# Designing an antibody Fv against a helix-turn-helix protein

## The starting design

The starting design was an antibody Fv modelled against a helix-turn-helix protein from Lactobacillales.

Target sequence: MYSRLKGLRVMLGKKQDDFAELLGITKQAYSAKERGKTSFKDTEKIILADYIISYFPQETITTLFFEEVKTK

Starting design: VH: EVQLVESGGVLVKPGGSLKLSCAASGFSLERYELSWVRQTPEKRLEWVATIRQFGTRTYYTDDVKGRFTVSRDNARNNLFLQMSHLRSEDTGIYYCSRHESSGPLRFWGRGTTLTVSS VL: DIQMTQSPTSLSVSVGETVTITCRISENGYFALAWYQQKEGKSPQLLVYAMYRLADGVPSRFSGSGSGTQYSLKINSLQSEDFGNYYCQHEHLNYWTFGGGTKVEIK

Folding the sequences together gives this model.
């Protein structure tokens, strides 16, 4: 589960459909990736990070995609 | 001091081509997101194109896709807008602008005027 | 496509009056909304960003607000230097859209 990614998406007022469109994938595929059921491609992580960091400059690709391993 | 100076605007016939330039000073061009915005004779503002910092990722408004290309020369600190198949509705003042990290268009040049007319 | 409708198209007002300019977005939009001022013969200037934050050097008589589909710029006690054109702007998924503009002129 990418909770920080989801939280920041919601703060931006973006639906899963919107981020799916940003990545060029289906909503279903995006939902599975955001829930941690399937992996984001490296290119997909870069696209999402670029978009999010332009609004939240304190974020990094690490805070968005690599710190979730610590939460159980 | 951040400065942006556009140049290259002239009278061009429909179907013509033109390259606009934006000379930047006071900052490294490659470190910032940059946009071209045009103002029509009716005073409407229209976003034209954006280039992301660090790289070559570009975005365009729909009616210029395939006709316009935004690019930059980091060594000379210049931003460019290559335009082709110009139409009368492309007439306007073309501004280059630097975004802030929160997304707004913070710094604007003085503009260069393009007229597309027979 | 997200559409923006800015109103009114023009205002005729006196110094000291309070002005409200409205921008409607066709879908639920967000806190990234910006407002620009353009004085006669000048380039646009950033006034408000992230819906309510004032850009550096902007007087406190300016304020932004809104939620959902409706956003406003308010000018309390308008001054003579405030006459000009005003534009809202929204970004969505790397697509930037400006409102149609509002001309604020002296009555």
């Amino acid at each position: 589960m990418y909770s920080r990614l989801k939280g920041l998406r919601v703060m931006l007022g973006k639906k899963q459909d919107d981020f799916a469109e940003l990545l060029g994938i289906t909503k279903q595929a995006y939902s599975a990736k955001e829930r941690g059921k399937t992996s984001f491609k490296d290119t997909e992580k870069i696209i999402l990070a670029d978009y999010i960091i332009s609004y939240f400059p304190q974020e990094t690709i690490t805070t968005l995609f690599f710190e979730e391993v610590k939460t159980k | 001091e951040v400065q942006l100076v556009e140049s290259g605007g002239v009278l061009v016939k429909p179907g013509g081509s033109l390259k606009l330039s934006c000379a930047a000073s006071g900052f490294s061009l490659e470190r910032y997101e940059l946009s071209w915005v045009r103002q029509t004779p009716e005073k409407r503002l229209e976003w034209v194109a954006t280039i992301r910092q660090f790289g070559t990722r570009t975005y365009y408004t729909d009616d210029v896709k395939g006709r316009f290309t935004v690019s930059r020369d980091n060594a000379r600190n210049n931003l460019f807008l290559q335009m082709s198949h110009l139409r009368s509705e492309d007439t306007g003042i073309y501004y280059c602008s630097r975004h802030e990290s929160s997304g707004p268009l913070r710094f604007w040049g003085r503009g260069t005027t393009l007229t597309v007319s027979s | 496509d997200i559409q923006m409708t800015q109103s009114p198209t023009s205002l005729s007002v006196s110094v000291g009056e309070t002005v409200t300019i409205t921008c409607r977005i066709s879908e639920n939009g967000y806190f990234a909304l910006a407002w620009y001022q353009q004085k006669e013969g000048k380039s646009p200037q950033l006034l408000v960003y992230a819906m309510y934050r004032l850009a550096d050097g902007v007087p406190s008589r300016f304020s932004g607000s809104g939620s959902g589909t409706q956003y406003s710029l308010k000018i309390n006690s308008l001054q003579s230097e405030d006459f000009g054109n005003y534009y809202c702007q929204h970004e969505h998924l790397n697509y930037w859209t400006f409102g149609g503009g509002t001309k604020v002129e002296i009555k």

Numbering runs sequentially along each chain. Binder residues carry the prefix VH or VL, and residues without one belong to the target. All structures and effects on binding were a prediction model's presumably sensible guesses, and none was measured.

VL supplied most of the initial interface. In CDR-L1, VL Y30 rested on target G13, and VL F31 on target M11 and L12. In CDR-L3, VL E91 hydrogen-bonded to target Y51 and Y55, VL H92 bonded to K14, and VL L93 lay against D18, E21 and L22. VH R57 in CDR-H2 formed a salt bridge with target D50. In CDR-H3, VH S101 met target P57, and VH S102 shared a backbone hydrogen bond with S54.

Each mutant was made from, and compared with, the best design so far, called the incumbent.

## VH R57->L and VL H92->F

The first mutant, combining VH R57->L with VL H92->F, ranked worse than the start. It had no reliable pose, so its contacts were unknown. Leucine could not have kept the salt bridge to target D50, nor phenylalanine the hydrogen bond to K14, and either loss may have mattered.

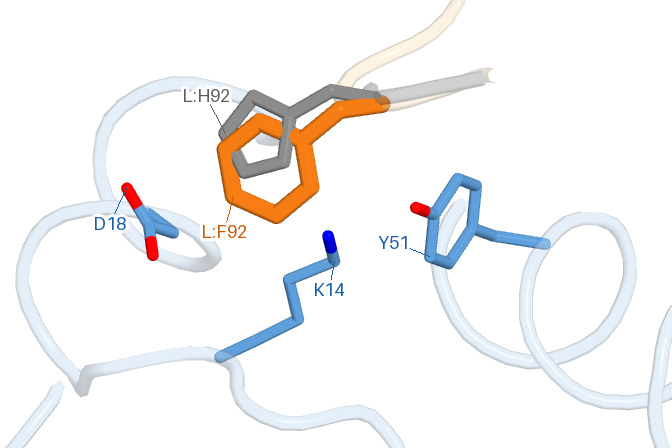
VL H92->F is overlaid on the starting pose, with the old side chain in gray, the new one in orange and target K14, D18 and Y51 in blue. In every panel, a dashed line is a polar contact in that particular model; the text counts only contacts that most of the models share.

## VL F31->L and VL E91->Q

Pairing VL F31->L with VL E91->Q was predicted to be damaging. The pair removed an aromatic ring from target M11 and L12 and neutralized the hydrogen-bond partner of Y51 and Y55. An amide generally accepts hydrogen bonds less strongly than a carboxylate, but without a dependable pose that explanation remained a guess.

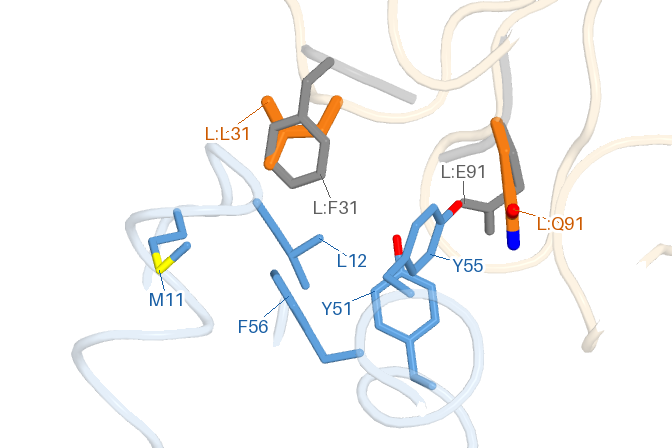
VL E91->Q and VL F31->L are overlaid on the starting pose near target M11, L12, Y51 and Y55.

## VH R52->I and VL F31->Y

With VH R52->I and VL F31->Y, the Fv was less likely to bind, by the model. VH R52 had only grazed target D50, Y51 and S54, although its charge may have complemented D50. The tyrosine added a hydroxyl to a ring that had faced nonpolar M11 and L12. The mutant could not be placed with confidence, leaving the cause open.

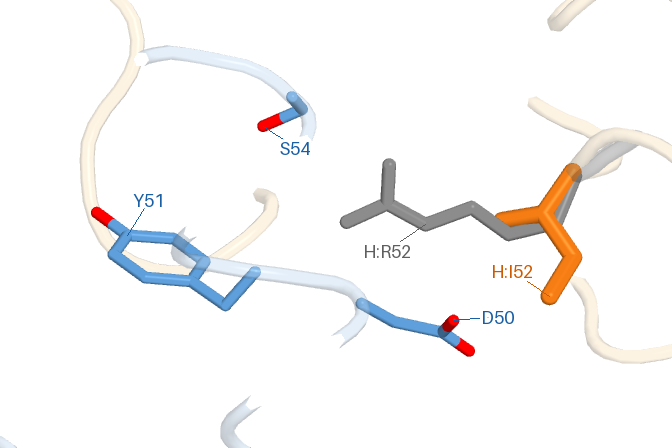
VH R52->I is overlaid on the starting pose beside target D50, Y51 and S54.

## VH R52->F and VL H90->Q

The mutant carrying VH R52->F and VL H90->Q was expected to be a weaker binder, so the start remained the incumbent. Both old residues had been marginal, with VH R52 skimming the region of target D50 and VL H90 just reaching K14. No trustworthy pose emerged, and these faint contacts did not explain the result.

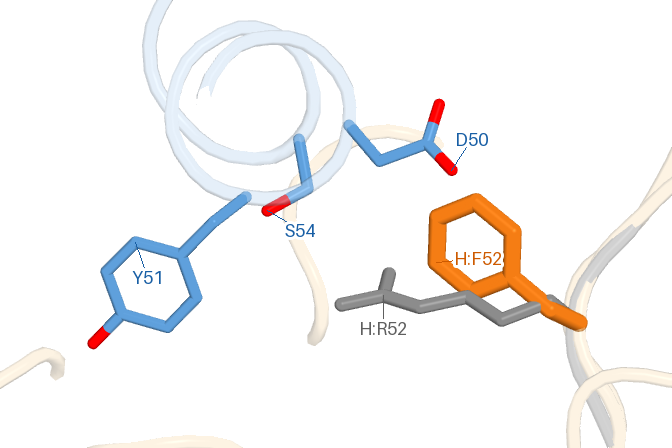
VH R52->F is shown on the starting pose with target D50, Y51 and S54.

## VH E33->Y and VL F31->L

Together, VH E33->Y and VL F31->L ranked far better and gave a new incumbent. The pose shifted. VL L31 settled against target Y55 and F56, whereas the phenylalanine had met M11 and L12. In CDR-H1, VH Y33 lightly touched target D50, where the glutamate had made no steady contact.

VH R57 exchanged its D50 salt bridge for a hydrogen bond to the target L22 backbone, while VH Q53 bonded to D50 and VH R52 leaned on I47. Removing a negative charge near D50 plausibly eased this rearrangement. VL F31->L had already appeared in a losing pair, so the leucine was no guarantee of improvement.

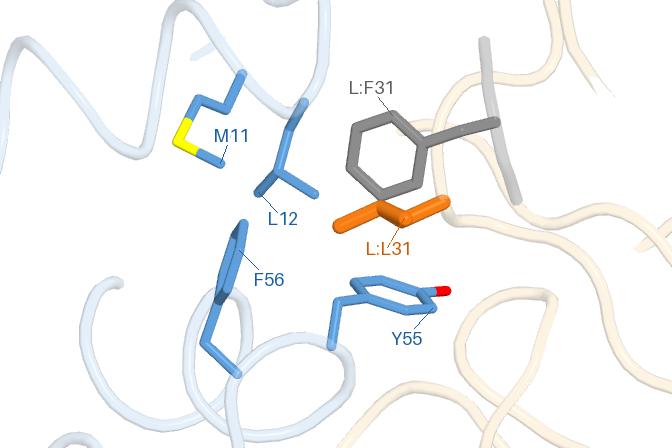
VL F31->L is shown with target M11, L12, Y55 and F56.

## VH S101->G and VH S102->I

The CDR-H3 replacements VH S101->G and VH S102->I ranked worse than the new incumbent. Glycine largely gave up the packing against target S54. Isoleucine met Y51 and kept a backbone hydrogen bond to S54, but lost the serine's side-chain bonds to S54 and to the backbone of D50 and Y51. Although VH E100 gained a backbone bond to S54, VH R57 lost its bond to L22, and VL L93 its backbone bond to Y51. The polar losses may have outweighed the gains.

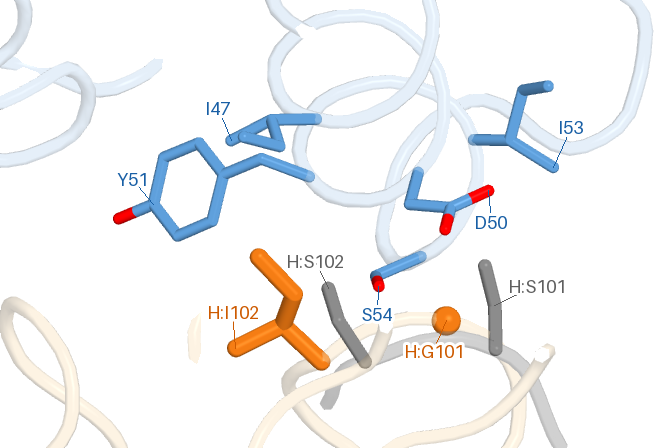
VH S101->G and VH S102->I appear beside target D50, Y51 and S54.

## VH S101->G and VL A32->H

Combining VH S101->G with VL A32->H was predicted to be advantageous, and both were carried forward. VL A32 had contacted only target Y55. Histidine reached L12, K14, Y51 and Y55, hydrogen-bonding to Y55 and the L12 backbone. Its polar ring seemed well suited to a site offering both packing surface and hydrogen-bond partners.

VH G101 again made little contact. VH E100 gained a backbone bond to target S54 and VL R53 bonded to the Y55 backbone, while VH R57 lost its bond to L22 and VH S102 its hold on D50. With glycine common to this mutant and the previous one, histidine was the likelier source of the gain, though it was not tested alone.

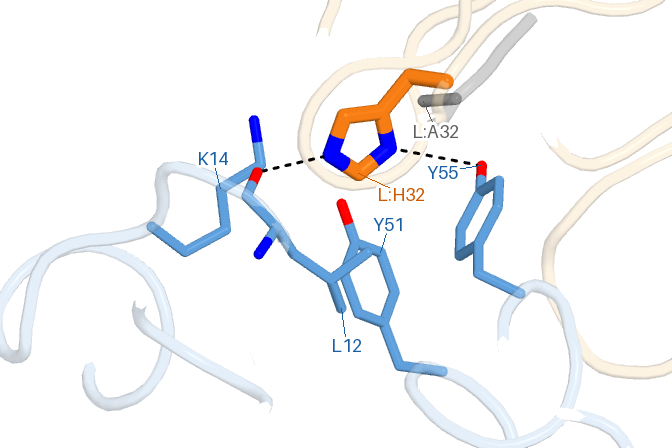
VL A32->H is shown among target L12, K14, Y51 and Y55.

## VL L93->N and VL N94->W

A weaker binder was expected from VL L93->N with VL N94->W. The leucine's packing across target K14, D18 and L22 gave way to a hydrogen bond from asparagine to K14, and VL H32 lost contact with K14. Tryptophan lay against L22 and Y51, where VL N94 had merely brushed L22, but apparently did not compensate.

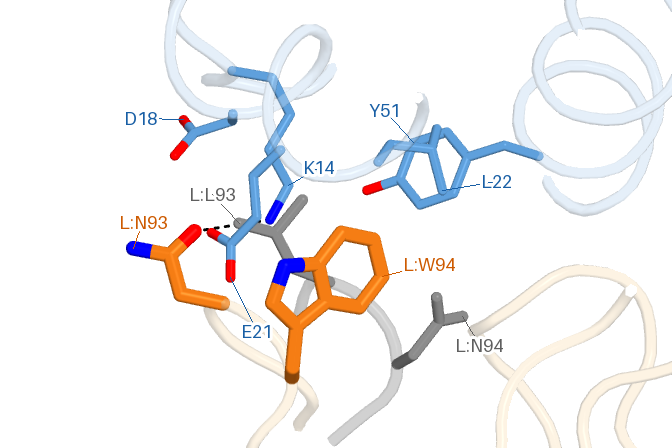
VL L93->N and VL N94->W appear with target K14, D18, L22 and Y51.

## VL H32->G and VL R53->N

The mutant with VL H32->G and VL R53->N ranked far worse. Glycine reduced the histidine's whole network to a faint contact with target Y55. In CDR-L2, the shorter asparagine lost the arginine's bond to the Y55 backbone and most of its contact with P57. VL L93 also came away from L22. This suggested that the grip around Y55 mattered, without separating the two replacements.

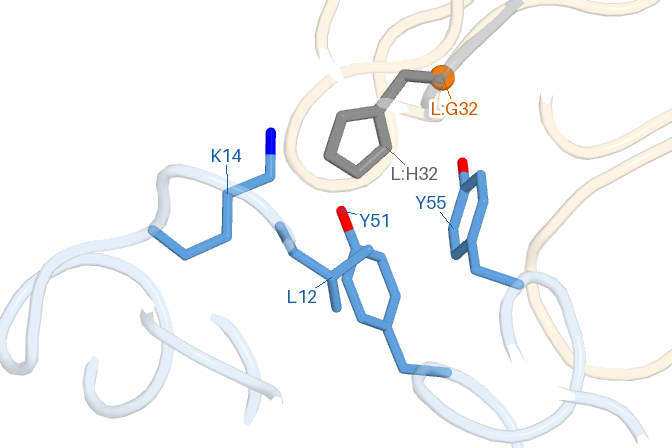
VL H32->G is shown with target L12, K14, Y51 and Y55.

## VH G101->V and VL L31->V

VH G101->V with VL L31->V was predicted to be tolerated, ranking about the same, and the incumbent stayed. VH V101 added packing against target D50, while VL V31 kept Y55 but no longer reached L12 or F56. VH S102 regained hydrogen bonds to S54 and the D50 backbone as VH E100 and VH G103 lost theirs to S54. Gains and losses may have cancelled.

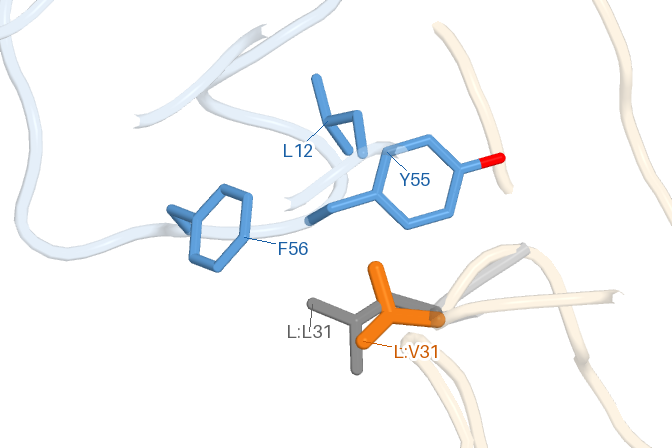
VL L31->V appears beside target L12, Y55 and F56.

## VH F54->L and VL L93->F

By the model, VH F54->L and VL L93->F made binding far less likely. VH L54 kept the contact with target I46 and added T43. VL F93 spread across D18, F19, E21, L22 and Y51, but left K14. The ring may have been too bulky for this site, although the contacts did not clearly explain so large a drop.

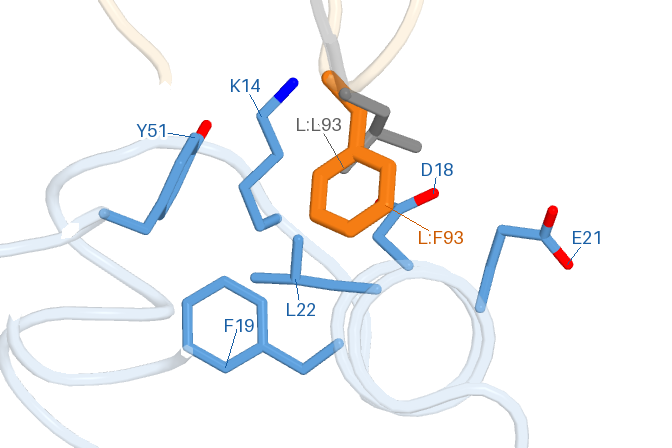
VL L93->F is shown with target K14, D18, F19, E21, L22 and Y51.

## VH Q53->R and VH H99->S

The Fv bearing VH Q53->R and VH H99->S was expected to be a stronger binder and became the incumbent. Glutamine had touched target I47 and hydrogen-bonded to D50, whereas arginine formed a salt bridge with D50. VH Y33 now bonded to D50 too, and VH R57 recovered the L22 backbone, though VH F54 left I46 and VH E100 lost its bond to S54. Charge pairing was a plausible reason for the gain. VH position 99 made no steady target contact with either residue, but could have acted indirectly.

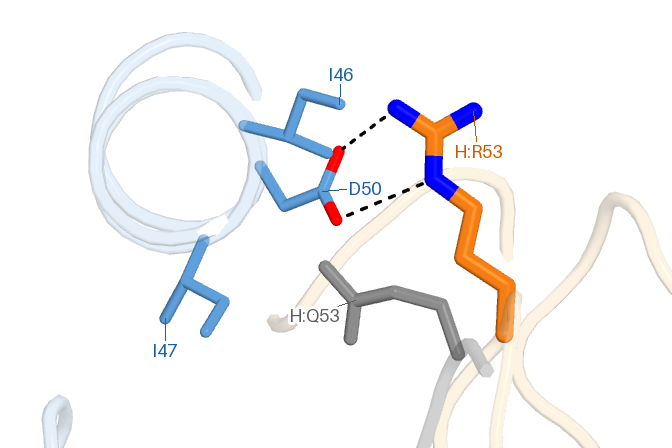
VH Q53->R appears beside target I46, I47 and D50.

## VH Y59->W and VL H92->M

VH Y59->W with VL H92->M was predicted to be severely damaging. Tryptophan gained a hydrogen bond to target E21, where tyrosine had only skimmed L22. Methionine, however, lost the histidine's bond and close packing with K14. VH Y33 also released D50, and VH R57 the L22 backbone. These lost polar contacts probably counted for more than the new contacts.

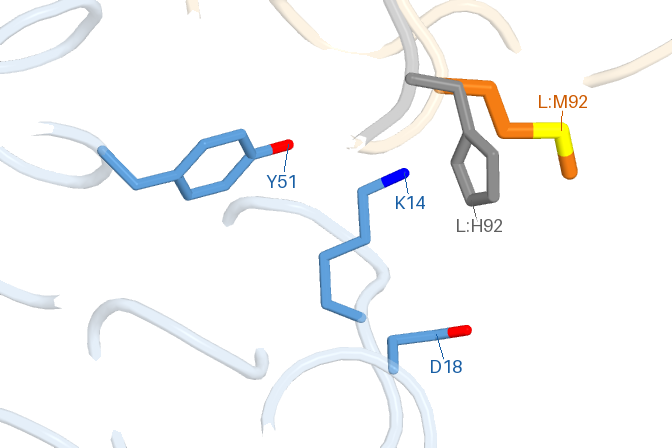
VL H92->M is shown with target K14, D18 and Y51.

## VL L31->I and VL Y49->K

Introducing VL L31->I and VL Y49->K gave a mutant that ranked far worse. Isoleucine kept target L12 and F56 and added Y55, while the framework lysine lost the tyrosine's slight contacts with S54 and P57. These local changes explained little. Farther away, VH Y33 lost D50 and VH R52 lost I47, hinting at a disturbance across the interface.

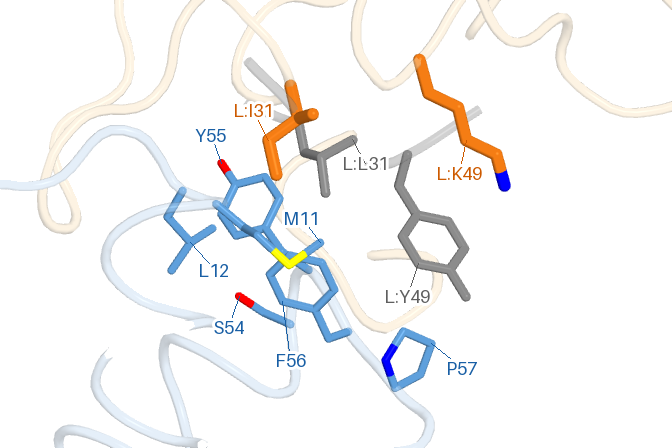
VL L31->I and VL Y49->K appear with target L12, S54, Y55, F56 and P57.

## VL A50->V and VL L93->D

A much weaker binder was expected from VL A50->V with VL L93->D. Alanine had sat against target Y55 and leucine against D18, and the mutant had no credible pose. Valine may have crowded Y55, or aspartate may have been repelled by acidic D18 and E21.

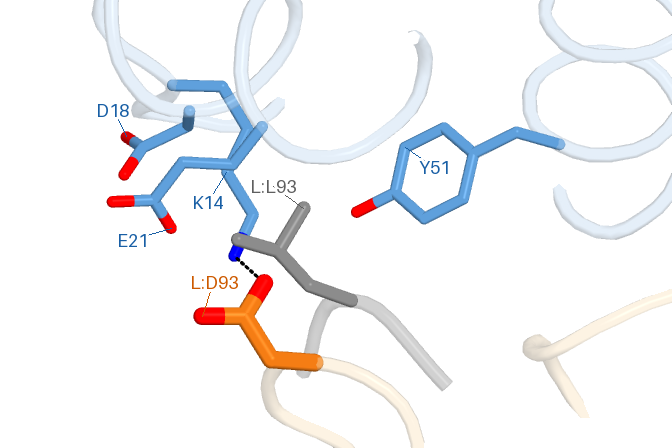
VL L93->D is overlaid on the incumbent's pose near target K14, D18, E21 and Y51.

## The final design

The best design carried VH E33->Y, VH Q53->R, VH H99->S, VH S101->G, VL F31->L and VL A32->H. It ranked far better than the start, and its interface was predicted with confidence.

Final design: VH: EVQLVESGGVLVKPGGSLKLSCAASGFSLERYYLSWVRQTPEKRLEWVATIRRFGTRTYYTDDVKGRFTVSRDNARNNLFLQMSHLRSEDTGIYYCSRSEGSGPLRFWGRGTTLTVSS VL: DIQMTQSPTSLSVSVGETVTITCRISENGYLHLAWYQQKEGKSPQLLVYAMYRLADGVPSRFSGSGSGTQYSLKINSLQSEDFGNYYCQHEHLNYWTFGGGTKVEIK

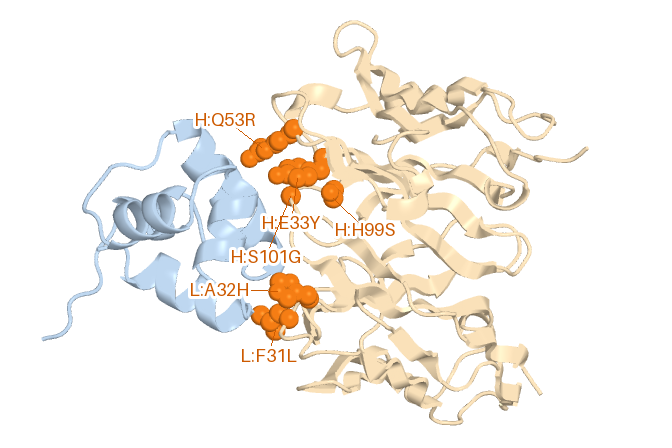
The final complex is shown with the target in pale blue, the binder in pale orange and the side chains that differ from the start as orange spheres.

## What the predictions favored

Because replacements came in pairs, preferences at single positions remained inferences. Around target L12, Y51, Y55 and F56, the predictions favored packing combined with hydrogen bonds: an aliphatic residue such as VL L31, a polar ring at VL H32, an acceptor at VL E91, a small VL A50 and a long donor at VL R53. Near target K14 and D18, they favored hydrogen-bonding VL H92 and medium-sized, nonpolar VL L93.

Target D50 was best served by a positive charge and a hydroxyl, from VH R53 and VH Y33. VH R52 and VH R57 bonded to the target backbone around L22, while small VH S102 and VH G103 held S54 through their backbones.

The changes to avoid, each seen only in losing pairs, included nonpolar replacements at VH 52, VH 57, VH 102 or VL 92, glycine at VL 32, lysine at VL 49, and an amide, acid or aromatic ring at VL 93.